Interviewer: The target's N-terminal methionine stands out, a flexible, oily side chain at the very tip of the chain. It belongs to a DNA-binding response regulator from Pseudomonadota, possibly just one domain.

The target sequence: MVPLSNAEFRLLRVFLERPHRVLSREQLLDAARGRSIEAFDRSIDLLVSRLRQKLGDDPKNPQLIKTVRGEGYLFDARELG

The starting antibody Fv: VH: EVKLVESGGGLVQPGGSRKLSCAASGFIGLTTKFAWVRQAPGKGPEWVAFIRLLLDVKYYADTVTGRFTISRENAKNTLYLEMSSLRSEDTAMYYCARTEPGTIRHAPLAYWGQGTSVTVSS VL: DVVMTQTPLSLPVSLGDQASISCRSSQSLLDDDGKNYLHWYLQKPGQSPKLLIYKVSNRASGVPDRFSGSGSGTDFTLKISRVEAEDLGVYFCSQSLHYPYTFGGGTKLEIK

Modelled complex:
Amino acid sequence: MVPLSNAEFRLLRVFLERPHRVLSREQLLDAARGRSIEAFDRSIDLLVSRLRQKLGDDPKNPQLIKTVRGEGYLFDARELG
Amino acid sequence: EVKLVESGGGLVQPGGSRKLSCAASGFIGLTTKFAWVRQAPGKGPEWVAFIRLLLDVKYYADTVTGRFTISRENAKNTLYLEMSSLRSEDTAMYYCARTEPGTIRHAPLAYWGQGTSVTVSS
Amino acid sequence: DVVMTQTPLSLPVSLGDQASISCRSSQSLLDDDGKNYLHWYLQKPGQSPKLLIYKVSNRASGVPDRFSGSGSGTDFTLKISRVEAEDLGVYFCSQSLHYPYTFGGGTKLEIK
């Protein structure tokens, strides 16, 4: 089993606590890292990619953490059934 | 390469105990589900215990609840089935099985080991 | 528990025949995503079960296209268009929508 980094764990926790809601990159960054909106947005996209990988969420067809283009990401907890 | 190897079976007297092991290799994601499935001779498979690694979610069949315990040892990529109060009807081949990487929702058991035999007899 | 009932229990065939196996579930296997969580396995003598078809009609990797699945809700069918020697064994249907996962009692495909 691959361990989570602290940032990955915090991001996963954000998604588990707020399922089925579109969360902007700014909202995810604020909740996962505690940094301001001016923080580097590419780091949250990389963090989501790493988290998908460790969850086994296929990066070519993600089912659990979905990209909502122009808006952010959505956690579909129904996929855990 | 996904590979599952069961061990720990054998002959046990009624009322006895046994601990089965499943050594797992290949990619294991947090949403991976593992199961112990048993099959008596000439019968269909019977799911007995299940674990999803994310949040350590466990389920047991009614036929084994209170007698069997599924657990894992992350450092060794090994799952266990602790069986107690064994009965003759627990006699079966015991398989470890898991879901396919990248398949999450209601995923079927895609990979199966070769099994370990448990015989409960006086 | 969801009861899975297979017919026939034994299906003798000649090589090259078509074969059809029925599976009926005691509860609907249709989920709110519009998909049915019904799967088929083949168990050859002395081997563990192997996933053959998942979610009614999707062939697992390496499974030839002579295998096809159909059905919805509670009634499902596995078809083999031209039986080959490697297809012989016991076929099980299985559901993964409801815990516990349950399996049919099997259909033995064998040579006449």

With each chain numbered sequentially, how do they meet?

Designer: Every structure and outcome here is computed, and none is measured. In CDR-H1, VH L30 lies against target M1, L4 and L55. CDR-H2 reaches target M1 and L80, while CDR-H3 runs past G56 and L64 to the target's C-terminal residues, R78 to G81.

Interviewer: What happens with VH L30Y and, in CDR-L1, VL K35N?

Designer: Predicted binding is stronger, and this design becomes the incumbent. The tyrosine keeps the leucine's packing and its backbone hydrogen bond to target K54, and now rests against K54 too. A broad ring plausibly suits these leucines and the lysine's hydrocarbon stem. VL 35 has no lasting contact either way, though its share cannot be separated.

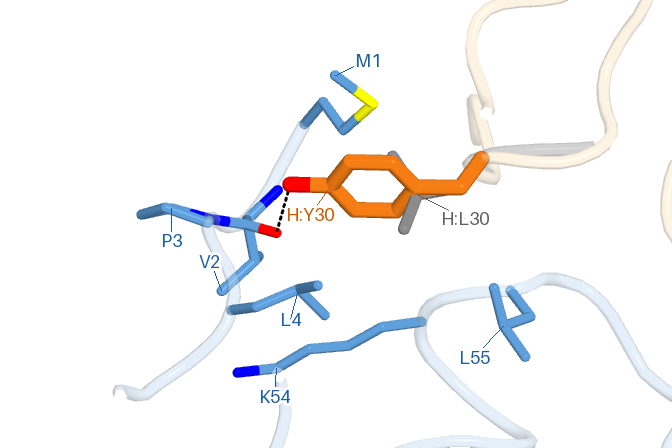
VH L30Y beside target M1, L4, K54 and L55, with the old side chain gray, the new one orange and target residues blue. Throughout, dashed lines are the polar contacts of just the one model drawn; only those that persist from model to model count as bonds in the text.

Interviewer: And VH Y30L with VH L53R, in CDR-H2?

Designer: Together they are expected to hurt badly. No reliable arrangement of the complex emerges, so new contacts are unknown. Both original residues touch target M1, and losing the ring while placing a charge beside that methionine may be costly.

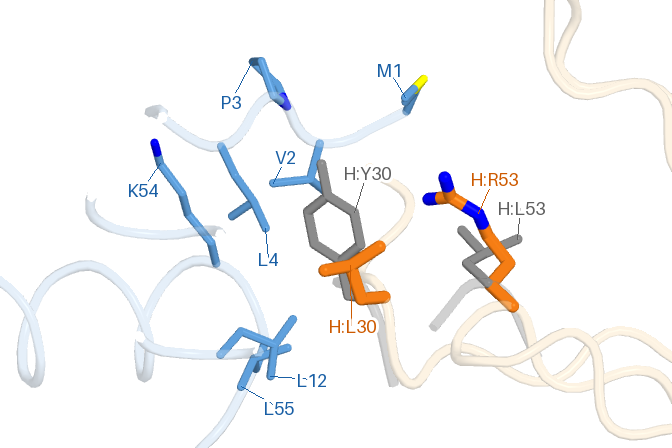
VH Y30L and L53R near target M1, L4, L12 and L55.

Interviewer: How about VH G29Q in CDR-H1 and VH R105Y in CDR-H3?

Designer: That is expected to be a much weaker binder, and its placement is uncertain. The glycine only grazes the target around K54 to G56, where glutamine might not fit. The arginine forms a salt bridge with target E79, which tyrosine cannot replace.

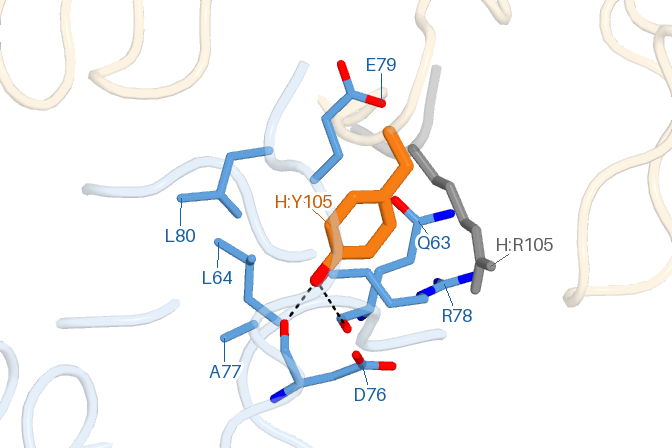
VH R105Y with target Q63, R78, E79 and L80.

Interviewer: What about VH G29A with VL Y99R, in CDR-L3?

Designer: These are expected to help, and both carry forward. Like glycine, alanine only brushes target K54, L55 and G56, while VL 99 gives up a faint touch on G81. Packing of VH F27 on target G56 and VH L54 on target L55 also disappears. The contacts don't explain the gain, though alanine might steady the loop.

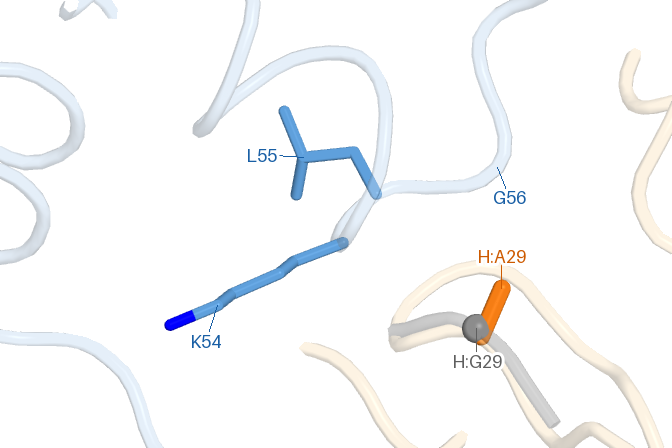
VH G29A beside target K54, L55 and G56.

Interviewer: Take VH T31M and L55F with VL Y37V and H98N.

Designer: Predicted binding is stronger, making this the incumbent. In CDR-H1, methionine drops the threonine's side-chain hydrogen bond to target L55, keeps the backbone bond and packing there, and extends to L64 and L80. A long nonpolar chain seems suited to spanning those leucines. In CDR-H2, VH F55 sits on target L16 as the leucine does, and neither VL position, in CDR-L1 and CDR-L3, holds a contact.

Elsewhere, VH K33 trades its bond to target G81 for a salt bridge with E79, and VH R52 gains a hydrogen bond to that glutamate's backbone as VH R105 loses one. No single change can take the credit.

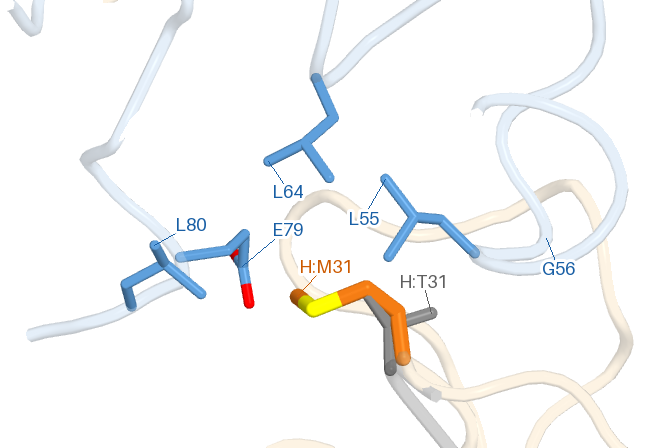
VH T31M among target L55, L64 and L80.

Interviewer: What do VH Y30I and VL D33N do?

Designer: They make predicted binding far weaker, with no dependable docking. In the incumbent, VH Y30 also hydrogen-bonds to the backbone of target V2 and L4, and VL D33, in CDR-L1, pairs with target R78. Isoleucine lacks the hydroxyl and asparagine the charge, so either loss could matter.

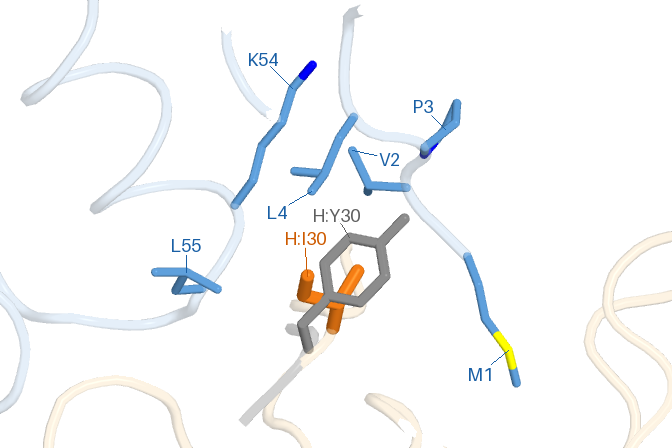
VH Y30I near target M1, V2, L4 and K54.

Interviewer: Suppose VH F55L is combined with VH R105Y.

Designer: The pair is expected to hurt severely. The leucine loses hold of target L16. The tyrosine still packs on target Q63, R78 and E79 and bonds to the backbone of Q63 and D76, but the E79 salt bridge is gone, as is the one between VL D32 and target R78. Charge pairing here may be worth more than relieving the repulsion between VH R105 and target R78.

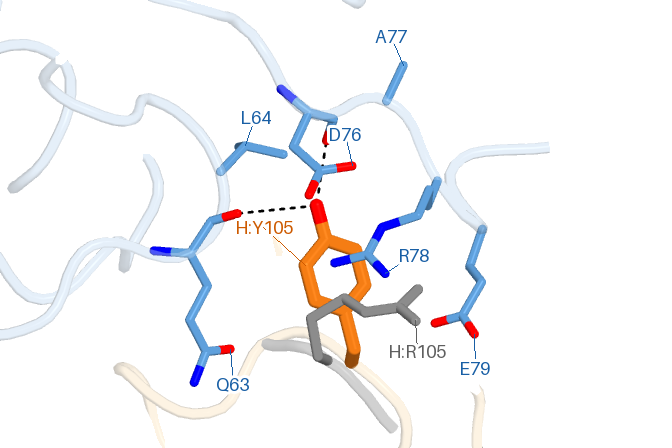
VH R105Y with target Q63, D76, R78 and E79.

Interviewer: And VL D33E with VL R99D?

Designer: Predicted binding is weaker. Glutamate preserves the salt bridge to target R78 but comes close to target D76, so its extra length may bring repulsion. VL 99 loses a slight touch on target G81, and VH R105 stops packing on target Q63.

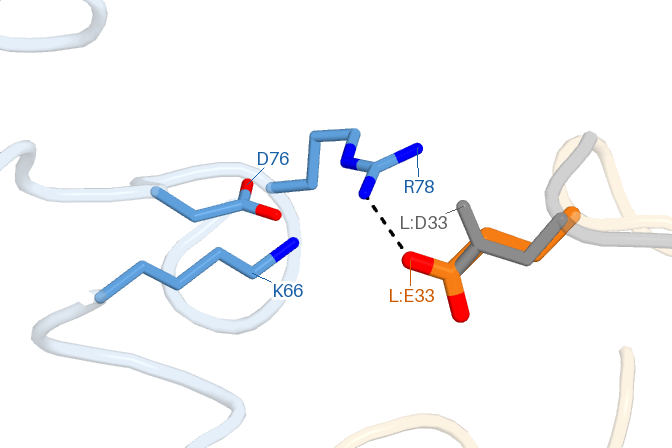
VL D33E near target K66, D76 and R78.

Interviewer: What if VH Y30L and M31T restore both starting residues?

Designer: The design is expected to be a far weaker binder. Leucine retains target L4, K54 and L55 but loses M1 and the hydrogen bonds to V2 and L4. Threonine regains its bond to target L55 yet falls short of L64 and L80. This supports the tyrosine and methionine as a pair, without dividing the credit.

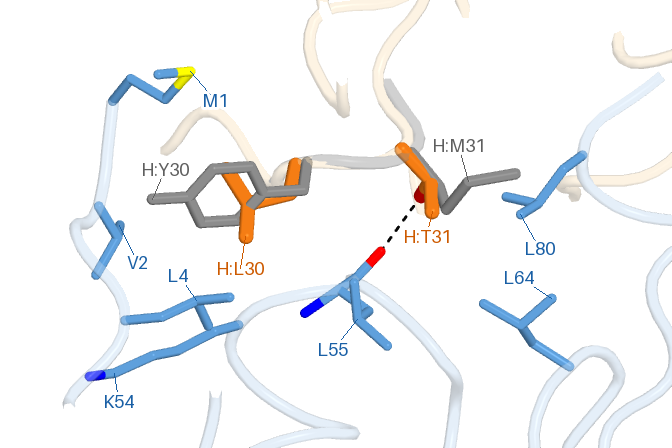
VH Y30L and M31T with target M1, L4, L55, L64 and L80.

Interviewer: How does VH Y30I fare alongside VH I104Y, in CDR-H3?

Designer: Predicted binding is much weaker, and the binding mode is unresolved. VH I104 lies on target D57 and E79, with its backbone bonded to Q63. A ring might crowd that spot, but losing VH Y30 could be enough.

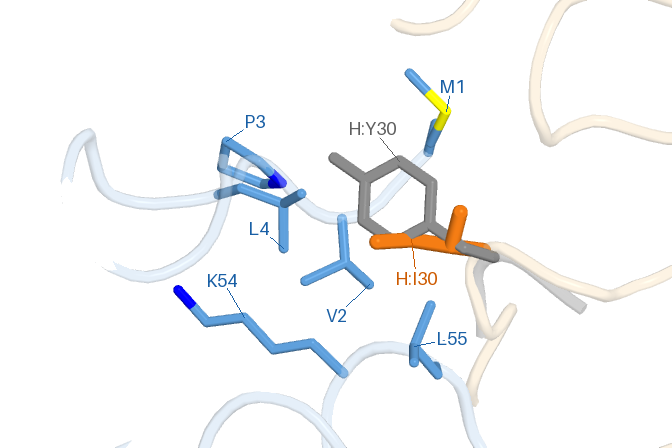
VH Y30I beside target M1, L4, K54 and L55.

Interviewer: What of VH A29N and L53I?

Designer: They are expected to hurt greatly. Isoleucine still meets target M1, and asparagine adds G56 to the alanine's packing on target L55. However, VH Y30 loses its bond to target V2, and VH M31 loses both its backbone bond and packing with target L55. A larger residue at VH 29 may displace the loop, which would also fit the glutamine design.

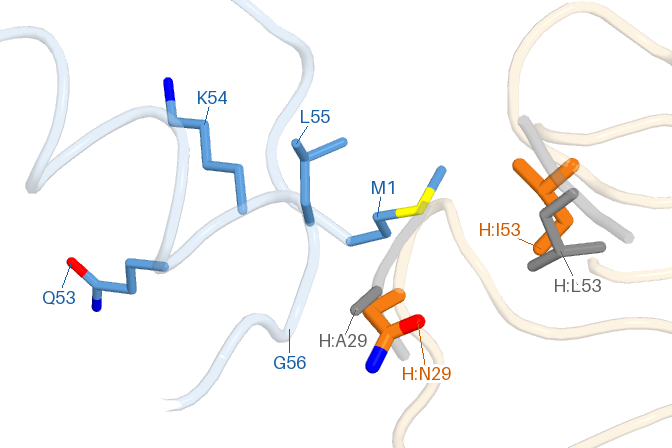
VH A29N and L53I near target M1, L55 and G56.

Interviewer: Consider VH Y30R and L53R with VL D32G and D33R.

Designer: Predicted binding is far weaker, with no trustworthy model of the complex. Both CDR-L1 aspartates that pair with target R78 are removed, and one becomes a like charge. Arginines also replace the residues covering target M1. Any of these could contribute.

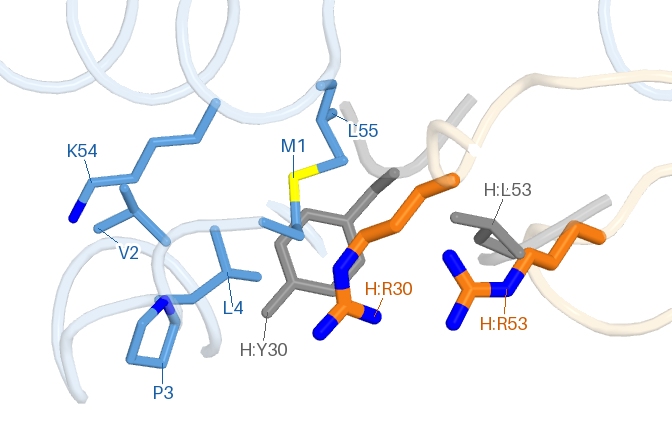
VH Y30R and L53R near target M1, V2, L4 and L55.

Interviewer: And VH Y30E with VH P101H, in CDR-H3?

Designer: This too is expected to be a much weaker binder. Glutamate keeps the backbone bond to target K54 and packs on L55, but lets go of M1, V2 and L4, probably a poor match for that nonpolar surface. Histidine, like proline, merely skims target G56.

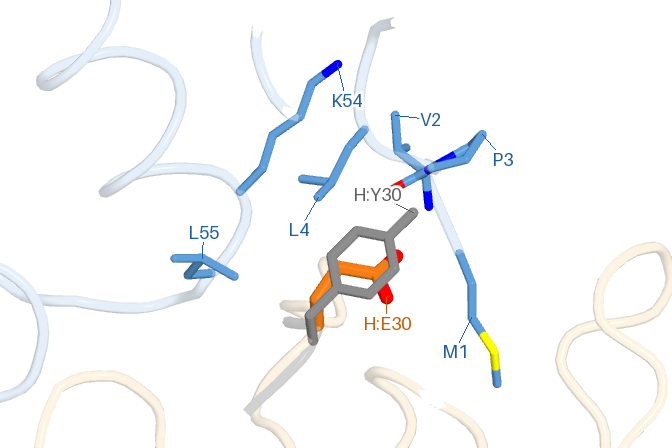
VH Y30E with target M1, L4, K54 and L55.

Interviewer: What comes of VH F27L and Y30G, both in CDR-H1?

Designer: They are expected to hurt, though less than the other designs replacing VH Y30. Glycine retains only the backbone bond to target K54, and VH 27 loses a marginal touch on target Q53. New packing of VH L54 on target L12 and L55 may partly compensate, so side-chain size alone doesn't order these outcomes.

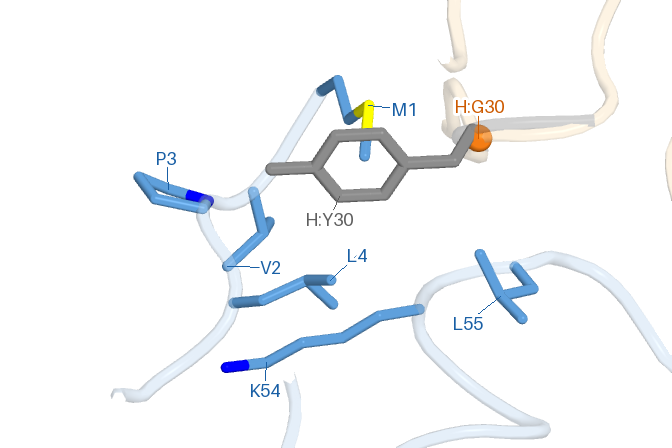
VH Y30G near target M1, L4, K54 and L55.

Interviewer: How about VH I28Q with VH Y30I?

Designer: Predicted binding is far weaker, and the Fv finds no convincing position. VH I28, also in CDR-H1, only grazes target M1. Losing the tyrosine's packing and hydrogen bonds seems the likelier cause, although isoleucine at VH 30 never appears alone.

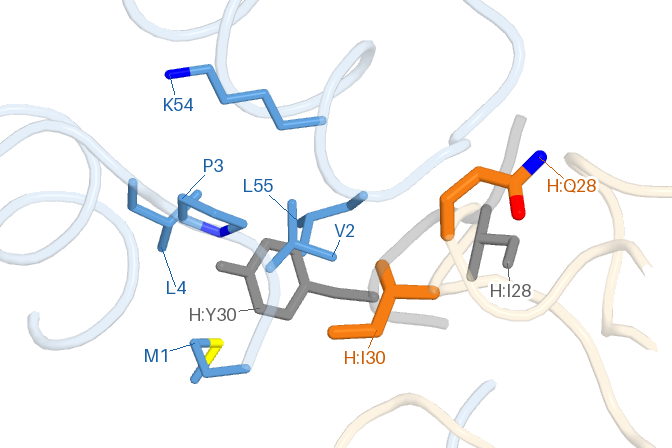
VH I28Q and Y30I near target M1, V2, L4 and L55.

Interviewer: Which design comes out best overall?

Designer: The incumbent carrying VH G29A, L30Y, T31M and L55F with VL K35N, Y37V, H98N and Y99R. It is expected to be a much stronger binder than the start, with moderate confidence in the modelled interface.

Its sequence: VH: EVKLVESGGGLVQPGGSRKLSCAASGFIAYMTKFAWVRQAPGKGPEWVAFIRLLFDVKYYADTVTGRFTISRENAKNTLYLEMSSLRSEDTAMYYCARTEPGTIRHAPLAYWGQGTSVTVSS VL: DVVMTQTPLSLPVSLGDQASISCRSSQSLLDDDGNNVLHWYLQKPGQSPKLLIYKVSNRASGVPDRFSGSGSGTDFTLKISRVEAEDLGVYFCSQSLNRPYTFGGGTKLEIK

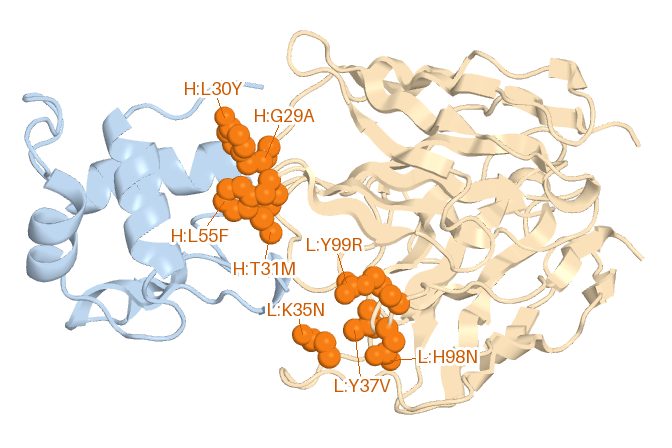
The whole final complex, with the target pale blue, the binder pale orange and side chains that differ from the start as orange spheres.

Interviewer: What does this target want from a binder?

Designer: The predictions favor nonpolar cover at one end of the site and charge pairing at the other. Tyrosine at VH 30 covers target M1, L4, K54 and L55 while hydrogen-bonding to the N-terminal backbone. Methionine at VH 31 spans target L55, L64 and L80, with a small alanine at VH 29. Nonpolar VH L53 and F55 meet target M1 and L16. Positive VH K33 and R105 pair with target E79, and short, acidic VL D32 and D33 with target R78.

They disfavor replacing that tyrosine, enlarging VH 29 beyond alanine, putting charges beside target M1, removing the salt bridges or extending an acid toward target D76. Since every design combines changes, each preference remains an inference.